# An antibody against a DUF739 family protein

A phenylalanine on a target helix sits among side chains from three antibody loops, with two acidic residues close by. The target is a DUF739 family protein from Actinomycetaceae, and the binder is an antibody Fv.

Target sequence: MTLCATVGHMETIGTGGFDNANTAIGSVLNQYLFECDITKTHFAQVLNANKSVLSRKLRGRVTWSATEIATAAAFLGLEPNDIMPTMQIDGGKVYWQPAPYKPGYARPRTDLLCPRKDSNLRPTA

Starting design: VH: QVQLVQSGAEVKKPGSSVKVSCKASGGTFSSYGISWVRQAPGQGLEWMGGIYPSSGTTNYAQKFQGRVTITADESTSTAYMELSSLRSEDTAVYYCARPDGGPSFFIMGVWGQGTTVTVSS VL: QSVLTQPPSVSEAPRQRVTISCSGSSSNSDRIIVNWYQQLPGKAPKLLIYYSDQRPSGVSDRFSGSKSGTSASLAISGLQSEDEADYYCAALDRSTRVVVFGGGTQLTVL

Backbone model:
């Protein structure tokens, strides 16, 4: 399944980040799933969750547990810090900036292909 | 709120180069990819390339490979696009864009105002 | 090299529904995922739909997206004169990580 079936609910793409850390986590995970062509059905199985719950987590409507974050990172061959957002306080209000996305860094476990093509190679910072 | 403010219009001669800047305000600059898109008069949108400032990773459309260089300066929250060996067909409005919440330069949710580059002899 | 094909123009009466198609060439993956942009005359583009069917906050629910196979569609219901614009689809080539725009579709509200 390549289509997100929950069309009536919009993921918040707010100015300068998100007001919810779970949405920021979901935004980064969504990008790695897209890059590596991992279906939501498969990822839900990895997290031992149903697809509907996963879809809501990816939009920040349902929380991510510490175990789920660790499992997602391990499955993608990343560290948890590669998907955890950074808190920013601006004008007394808390905002969550998504983790910097690292194209080509994910290494999904067994039986998945993730493109590792970066023809414009640059040193990592 | 996120804003992208681009440098002003440029008139250039064929064979020269142009460097357009795009200053971001709001959010953490390094968290977001930045795309450059151009539009010639009366034509459609054409993606030129993008950068992820945190890693410095760039990707360029094949058409511009070898002529375009995209860079980012985290200390000033500014991205740059330089197009060399200009020709009359490079006359266009040049936009920068970034996501307004997620990290990917594929999601172009916030757009700069555009920079008109005119190439004429 | 990936190519996205859109009809050059579509038209429909006010308050009706129109769809705009976006189809990939044989060089695309067997799954198409696109973003949709609206460009009003003289303005920068505006994101309407991302990942084929998700709407950013602030975009009217009159706009919806869908996909099937190598094709995607933008639907606009309750057409208004202010919907007259150019509409572009865009896709990311996963192997090269480059973005490709469709040629654009001019919508006229009759």
């Amino acid at each position: 399944m390549t289509l997100c079936a929950t069309v009536g609910h919009m993921e918040t793409i707010g100015t300068g980040g998100f007001d919810n850390a779970n949405t920021a986590i979901g935004s980064v995970l969504n990008q790695y799933l897209f890059e590596c062509d991992i279906t939501k059905t498969h990822f839900a199985q990895v997290l031992n969750a149903n697809k509907s719950v996963l879809s809501r987590k990816l939009r920040g409507r349902v929380t991510w547990s510490a175990t789920e974050i660790a499992t997602a990172a391990a499955f993608l061959g990343l560290e948890p810090n590669d998907i955890m957002p950074t808190m920013q306080i601006d004008g007394g209000k808390v905002y969550w900036q998504p983790a910097p996305y690292k194209p080509g860094y994910a290494r999904p476990r067994t039986d998945l292909l993730c493109p590792r093509k970066d023809s414009n190679l640059r040193p990592t910072a | 709120q996120v804003q992208l403010v681009q440098s002003g219009a440029e008139v250039k001669k064929p064979g020269s180069s142009v460097k357009v800047s795009c200053k971001a305000s709001g959010g953490t600059f390094s968290s977001y990819g930045i795309s450059w898109v151009r539009q010639a008069p009366g034509q459609g949108l054409e993606w030129m390339g993008g950068i992820y400032p945190s890693s410095g990773t760039t990707n360029y459309a094949q058409k511009f490979q070898g002529r375009v260089t995209i860079t980012a300066d985290e200390s000033t929250s500014t991205a740059y696009m330089e197009l060399s060996s200009l020709r009359s067909e490079d006359t266009a409005v040049y936009y920068c864009a970034r996501p307004d919440g997620g990290p990917s330069f594929f999601i172009m949710g916030v757009w700069g105002q555009g920079t008109t580059v005119t190439v004429s002899s | 090299q990936s190519v996205l094909t859109q009809p050059p123009s579509v038209s429909e009466a006010p308050r009706q529904r129109v769809t705009i198609s976006c189809s990939g060439s044989s060089s695309n993956s067997d799954r198409i995922i696109v973003n949709w942009y609206q460009q009003l005359p003289g303005k920068a583009p505006k994101l309407l739909i991302y990942y084929s069917d998700q709407r950013p906050s602030g975009v009217s629910d009159r706009f919806s997206g869908s996909k099937s196979g190598t094709s995607a569609s933008l639907a606009i219901s309750g057409l208004q004169s202010e919907d007259e614009a150019d509409y572009y689809c865009a896709a990311l080539d996963r192997s090269t990580r480059v973005v490709v725009f469709g040629g654009g579709t001019q919508l006229t509200v009759l």

All structures and outcomes here come from computation, and none has been checked by experiment. Numbering runs sequentially along each chain, not by an antibody scheme. Each candidate is compared with the parent, the best design so far.

## The light chain along the helices

The first candidate is light-chain Q54Y, in CDR-L2, where glutamine only grazes target K40 and R59. Is it predicted to bind more strongly?

Yes, it is, and it becomes the parent. The tyrosine hydrogen-bonds to target N30 and lies against N30, L58 and R59, so a ring with a polar tip seems to suit this mixed surface. The pose shifts, giving light-chain D53 a salt bridge to target R59, while heavy-chain T28 and S31 lose hydrogen bonds to target Q97 and P98.

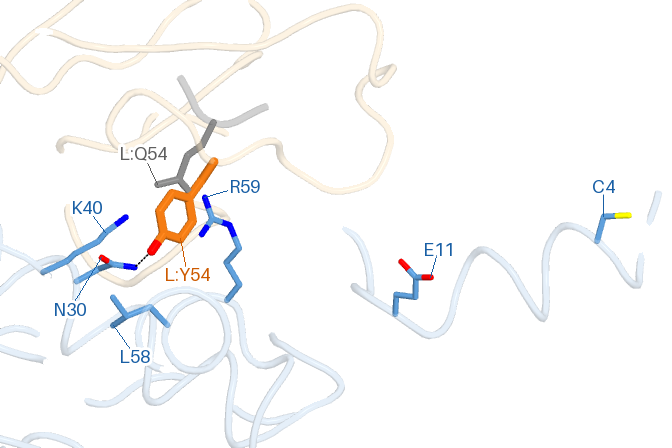
Light-chain Q54Y, old side chain gray and new one orange, with target N30, K40, L58 and R59 in blue. The close-ups each come from a single predicted structure, whose polar contacts are dashed; only those that persist from model to model count as bonds in the text.

Light-chain L92, in CDR-L3, rests on target F34. Is predicted binding worse or better with L92W?

Much worse. Tryptophan still meets F34, but the pose moves and light-chain Y54 no longer packs against target N30. The larger ring probably fits only by displacing the antibody.

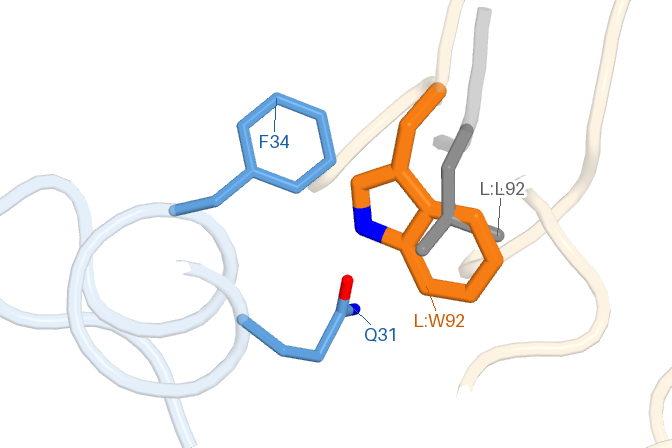
Light-chain L92W beside target Q31 and F34.

## CDR-H3 and CDR-H2

Heavy-chain G101, in CDR-H3, lightly brushes target F18 and S27. Does G101E sacrifice predicted binding strength?

Yes, it does. Glutamate packs against F18, and in a shifted pose heavy-chain T28 and S31 recover their hydrogen bonds, while heavy-chain V2 leaves target T15. The contacts alone do not explain the decline; the loop may need glycine's small size or flexibility.

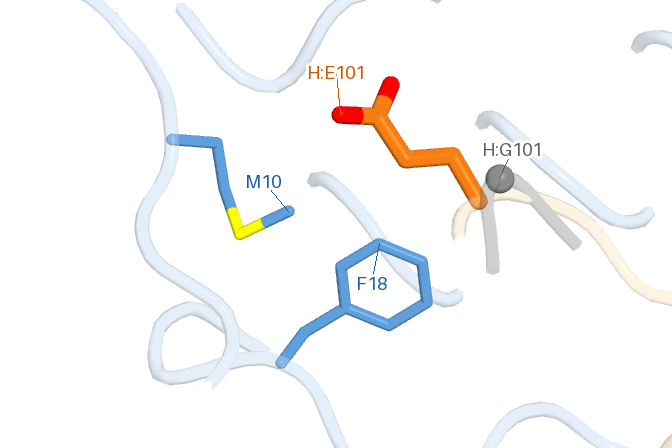
Heavy-chain G101E near target M10 and F18.

Heavy-chain Y52, in CDR-H2, lies against target Y101 and P103, and light-chain L92 against target F34. What is expected of heavy-chain Y52V + light-chain L92Y?

Binding is likely to be greatly impaired, and no reliable pose emerges. Valine may be too short to cover the target's rings, and tyrosine may crowd F34, but the two effects cannot be separated.

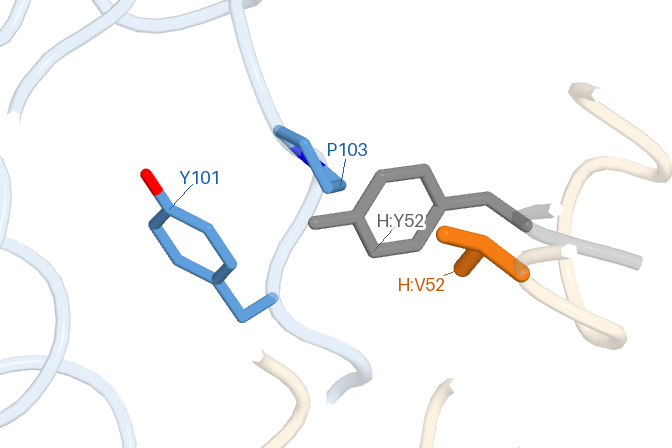
Heavy-chain Y52V with target Y101 and P103.

Heavy-chain Y52W + light-chain Y54M replaces two tyrosines, the first touching target Y101 and P103, the second target N30, L58 and R59. Does this make a better or a worse binder?

A far worse one, by prediction. Tryptophan keeps both partners, but methionine retains only R59, and heavy-chain T28 slips off target Q97. The lost N30 hydrogen bond and packing make Y54M the likelier cause, though neither swap is tested alone.

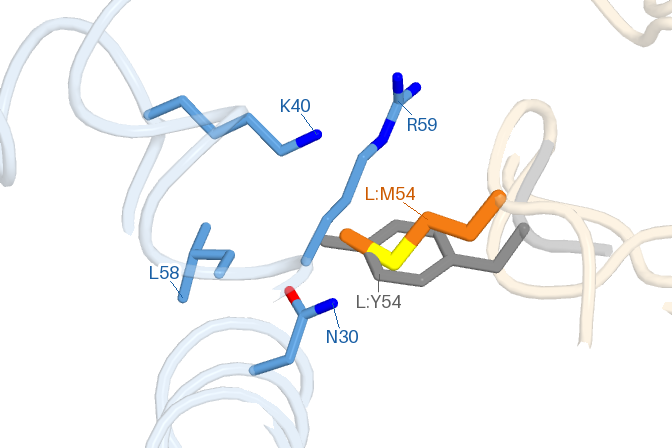
Light-chain Y54M with target N30, K40, L58 and R59.

## The acidic patch and the glycine-rich loop

Light-chain R94, in CDR-L3, packs on target F34 and D37, hydrogen-bonds to the F34 backbone and forms a salt bridge with D37. Light-chain Y54 hydrogen-bonds to target N30. Is light-chain Y54F + R94K a predicted improvement?

No, it is a large regression, with no trustworthy pose. Phenylalanine lacks the hydroxyl, and lysine keeps the charge without arginine's broad hydrogen-bonding head. Either loss could be responsible.

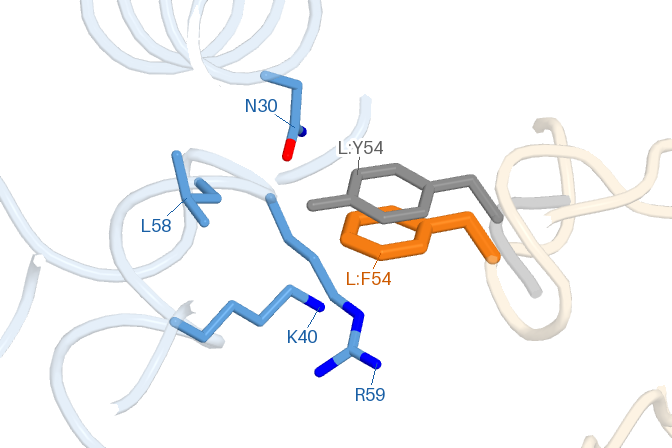
Light-chain Y54F with target N30, K40, L58 and R59.

Light-chain R94Y changes only the arginine that spans target F34 and D37. Is this candidate predicted to bind more strongly?

No, it appears to bind far more weakly, and the complex cannot be placed with confidence. A neutral ring cannot form the salt bridge and presumably fits this acidic spot poorly.

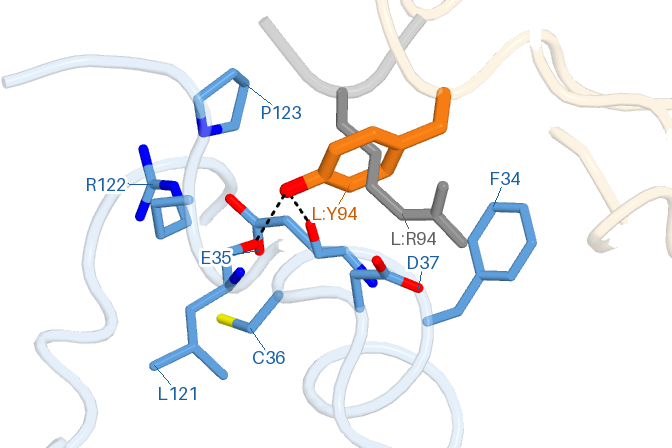
Light-chain R94Y with target F34, E35, C36 and D37.

Heavy-chain D100, in CDR-H3, skims target G14 and F18, while light-chain R55, in CDR-L2, has no lasting target contact. Is predicted binding worse or better with heavy-chain D100N + light-chain R55Y?

Better, and both swaps pass into the parent. Heavy-chain N100 makes a backbone-to-backbone hydrogen bond with target G17, and heavy-chain T28 and S31 regain their bonds to target Q97 and P98. Light-chain Y55 also makes no steady contact. Removing the aspartate's charge may help the loops settle together, but neither swap can take the credit alone.

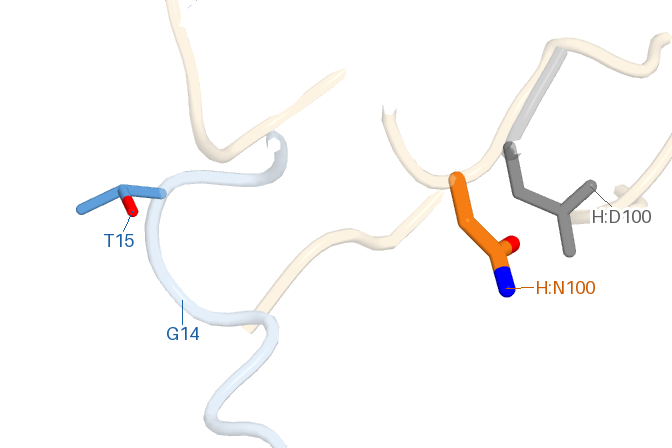
Heavy-chain D100N near target G14 and T15.

In this parent, light-chain R94 touches target E35 as well as F34 and D37. Does R94H sacrifice predicted strength?

Yes, a great deal. Histidine keeps the F34 backbone bond and the packing on F34 and D37, but loses E35 and the salt bridge. Heavy-chain S31 and P103 also stop packing on target P98, as does light-chain Y54 on target N30. A shorter, mostly neutral side chain seems unable to supply arginine's reach and charge.

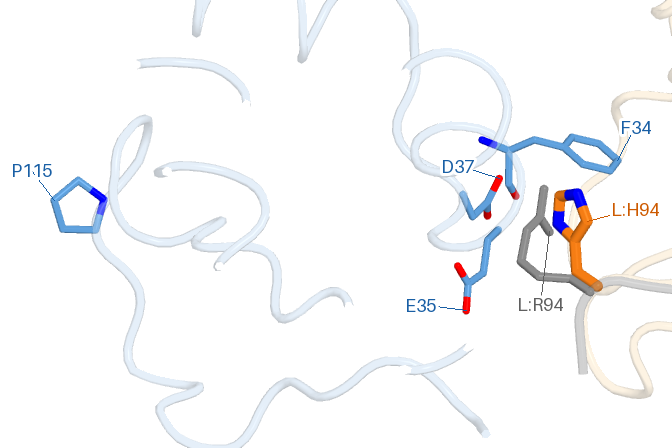
Light-chain R94H with target F34, E35 and D37.

## The heavy chain between two target segments

Heavy-chain Y32, in CDR-H1, hydrogen-bonds to target Q97 and the G17 backbone, and packs against target P98. How is Y32I expected to compare with the parent?

It is likely to bind far less well. Isoleucine finds no steady contact, and heavy-chain T28 and S31 lose their hydrogen bonds too. The tyrosine apparently bridges two target segments and holds its neighbours in place.

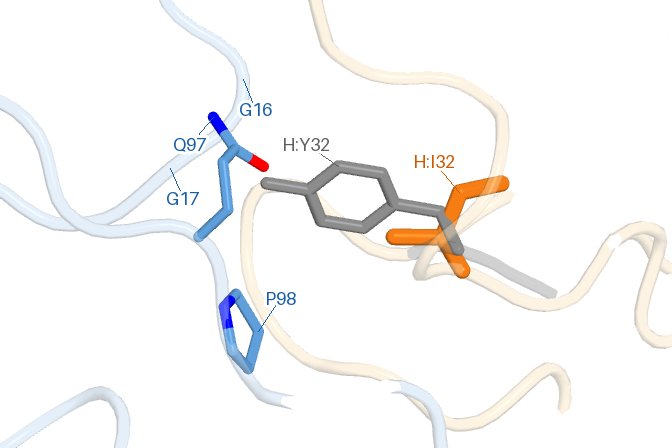
Heavy-chain Y32I with target G16, G17, Q97 and P98.

Heavy-chain G101 now grazes target G17, F18, S27 and P98. Does G101Y make a better or a worse binder?

A worse one, in the model. The ring makes only slight contact with F18 and S27. Heavy-chain V2 gains packing on target G16, but heavy-chain Y32 and N100 lose their bonds to target G17, and light-chain R94 leaves target E35. As with glutamate, adding a side chain seems to disturb the fit.

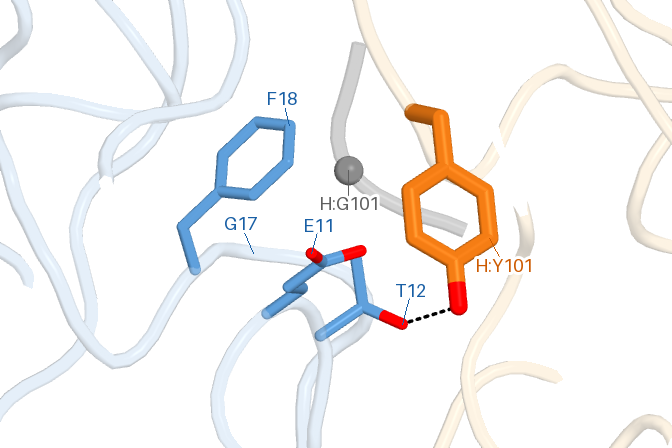
Heavy-chain G101Y near target E11, T12, G17 and F18.

Heavy-chain Y32M again replaces the tyrosine linking target G17, Q97 and P98. Does it improve predicted binding?

No, it is a severe setback. Methionine reaches target G16 but keeps none of the tyrosine's contacts, and the heavy-chain T28 and S31 bonds vanish again. Together with isoleucine, this suggests that hydrophobic bulk cannot replace the ring and hydroxyl.

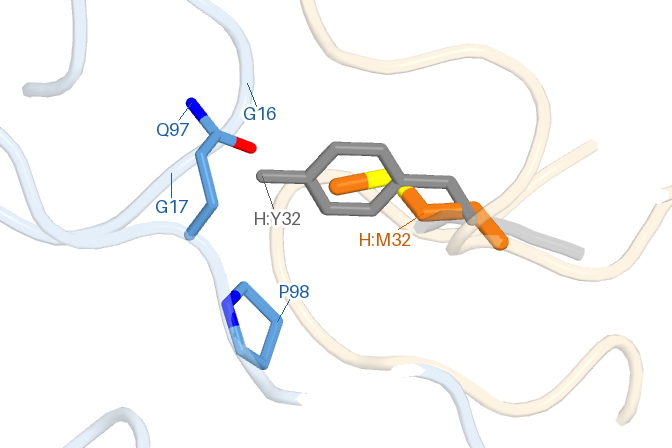
Heavy-chain Y32M with target G16, G17, Q97 and P98.

## Around target D37

Heavy-chain G101F + light-chain R94T replaces the glycine near target F18 and the arginine on target F34, E35 and D37. Is this candidate predicted to bind more strongly?

No, far more weakly, and no dependable pose is found. Other swaps at each position do badly on their own, so added bulk and a lost salt bridge may both contribute.

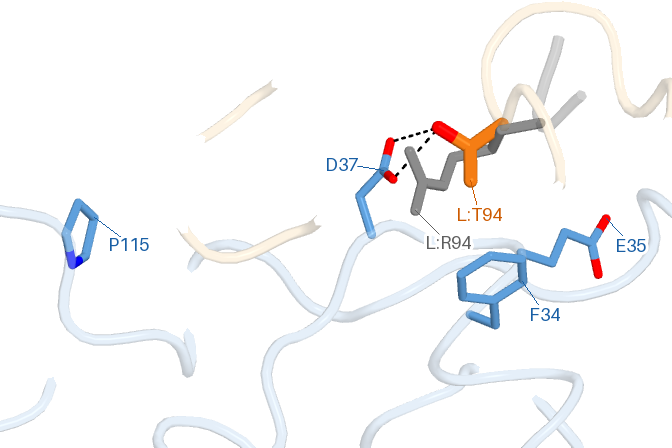
Light-chain R94T with target F34, E35 and D37.

Light-chain R31, in CDR-L1, forms its own salt bridge with target D37. Is predicted binding worse or better with R31G?

Better, and the swap is kept. Glycine has no steady contact, but light-chain N28 now packs on target F34 and hydrogen-bonds to its backbone, a bond that light-chain R94 gives up. The light-chain S29 backbone bonds to target D37. Glycine probably lets the loop settle closer, outweighing the lost salt bridge.

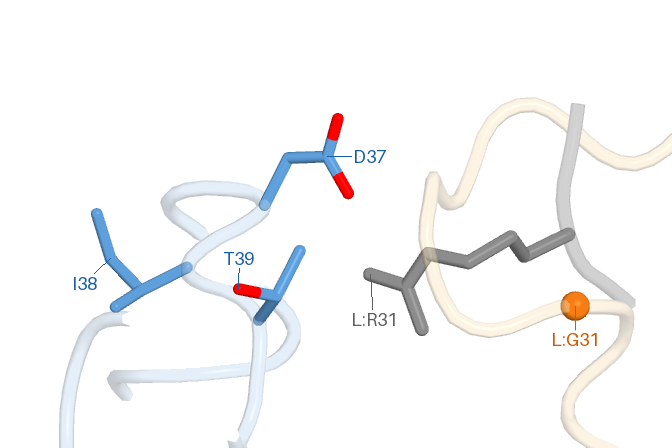
Light-chain R31G near target D37, I38 and T39.

## What the target wants

The best design carries heavy-chain D100N and light-chain R31G + Q54Y + R55Y. It is predicted to bind far better than the start, with a confidently modelled interface.

Final design: VH: QVQLVQSGAEVKKPGSSVKVSCKASGGTFSSYGISWVRQAPGQGLEWMGGIYPSSGTTNYAQKFQGRVTITADESTSTAYMELSSLRSEDTAVYYCARPNGGPSFFIMGVWGQGTTVTVSS VL: QSVLTQPPSVSEAPRQRVTISCSGSSSNSDGIIVNWYQQLPGKAPKLLIYYSDYYPSGVSDRFSGSKSGTSASLAISGLQSEDEADYYCAALDRSTRVVVFGGGTQLTVL

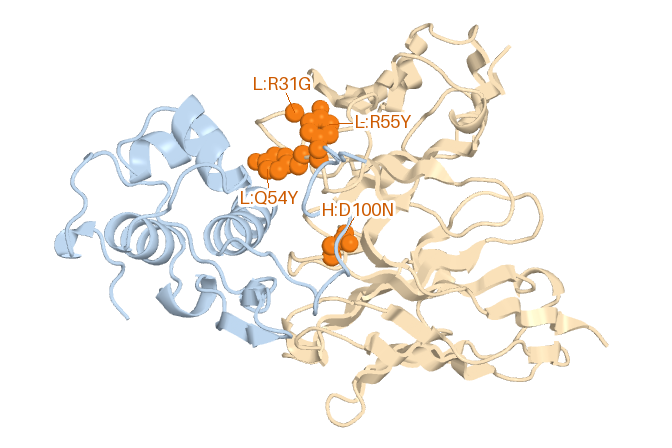
The whole final complex, target pale blue and binder pale orange, with side chains that differ from the start as orange spheres.

The predictions favor tyrosines that both pack and hydrogen-bond: heavy-chain Y32 between target G17, Q97 and P98, and light-chain Y54 at target N30, L58 and R59. Heavy-chain Y52 covers target Y101 and P103, though it is never varied alone.

Around target F34, E35 and D37, they favor a modestly sized leucine at light-chain 92, arginine at light-chain 94, and glycine at light-chain 31, which seems to free its neighbours to make contact. Near the target's glycine-rich loop, they favor heavy-chain G101, and heavy-chain N100 as tested together with light-chain Y55.

They argue against ringless hydrophobic residues at heavy-chain 32, large side chains at heavy-chain 101, bulky rings at light-chain 92, and replacing light-chain R94. A salt bridge is not always worth keeping, so each contact is best judged by what it lets the surrounding loop do.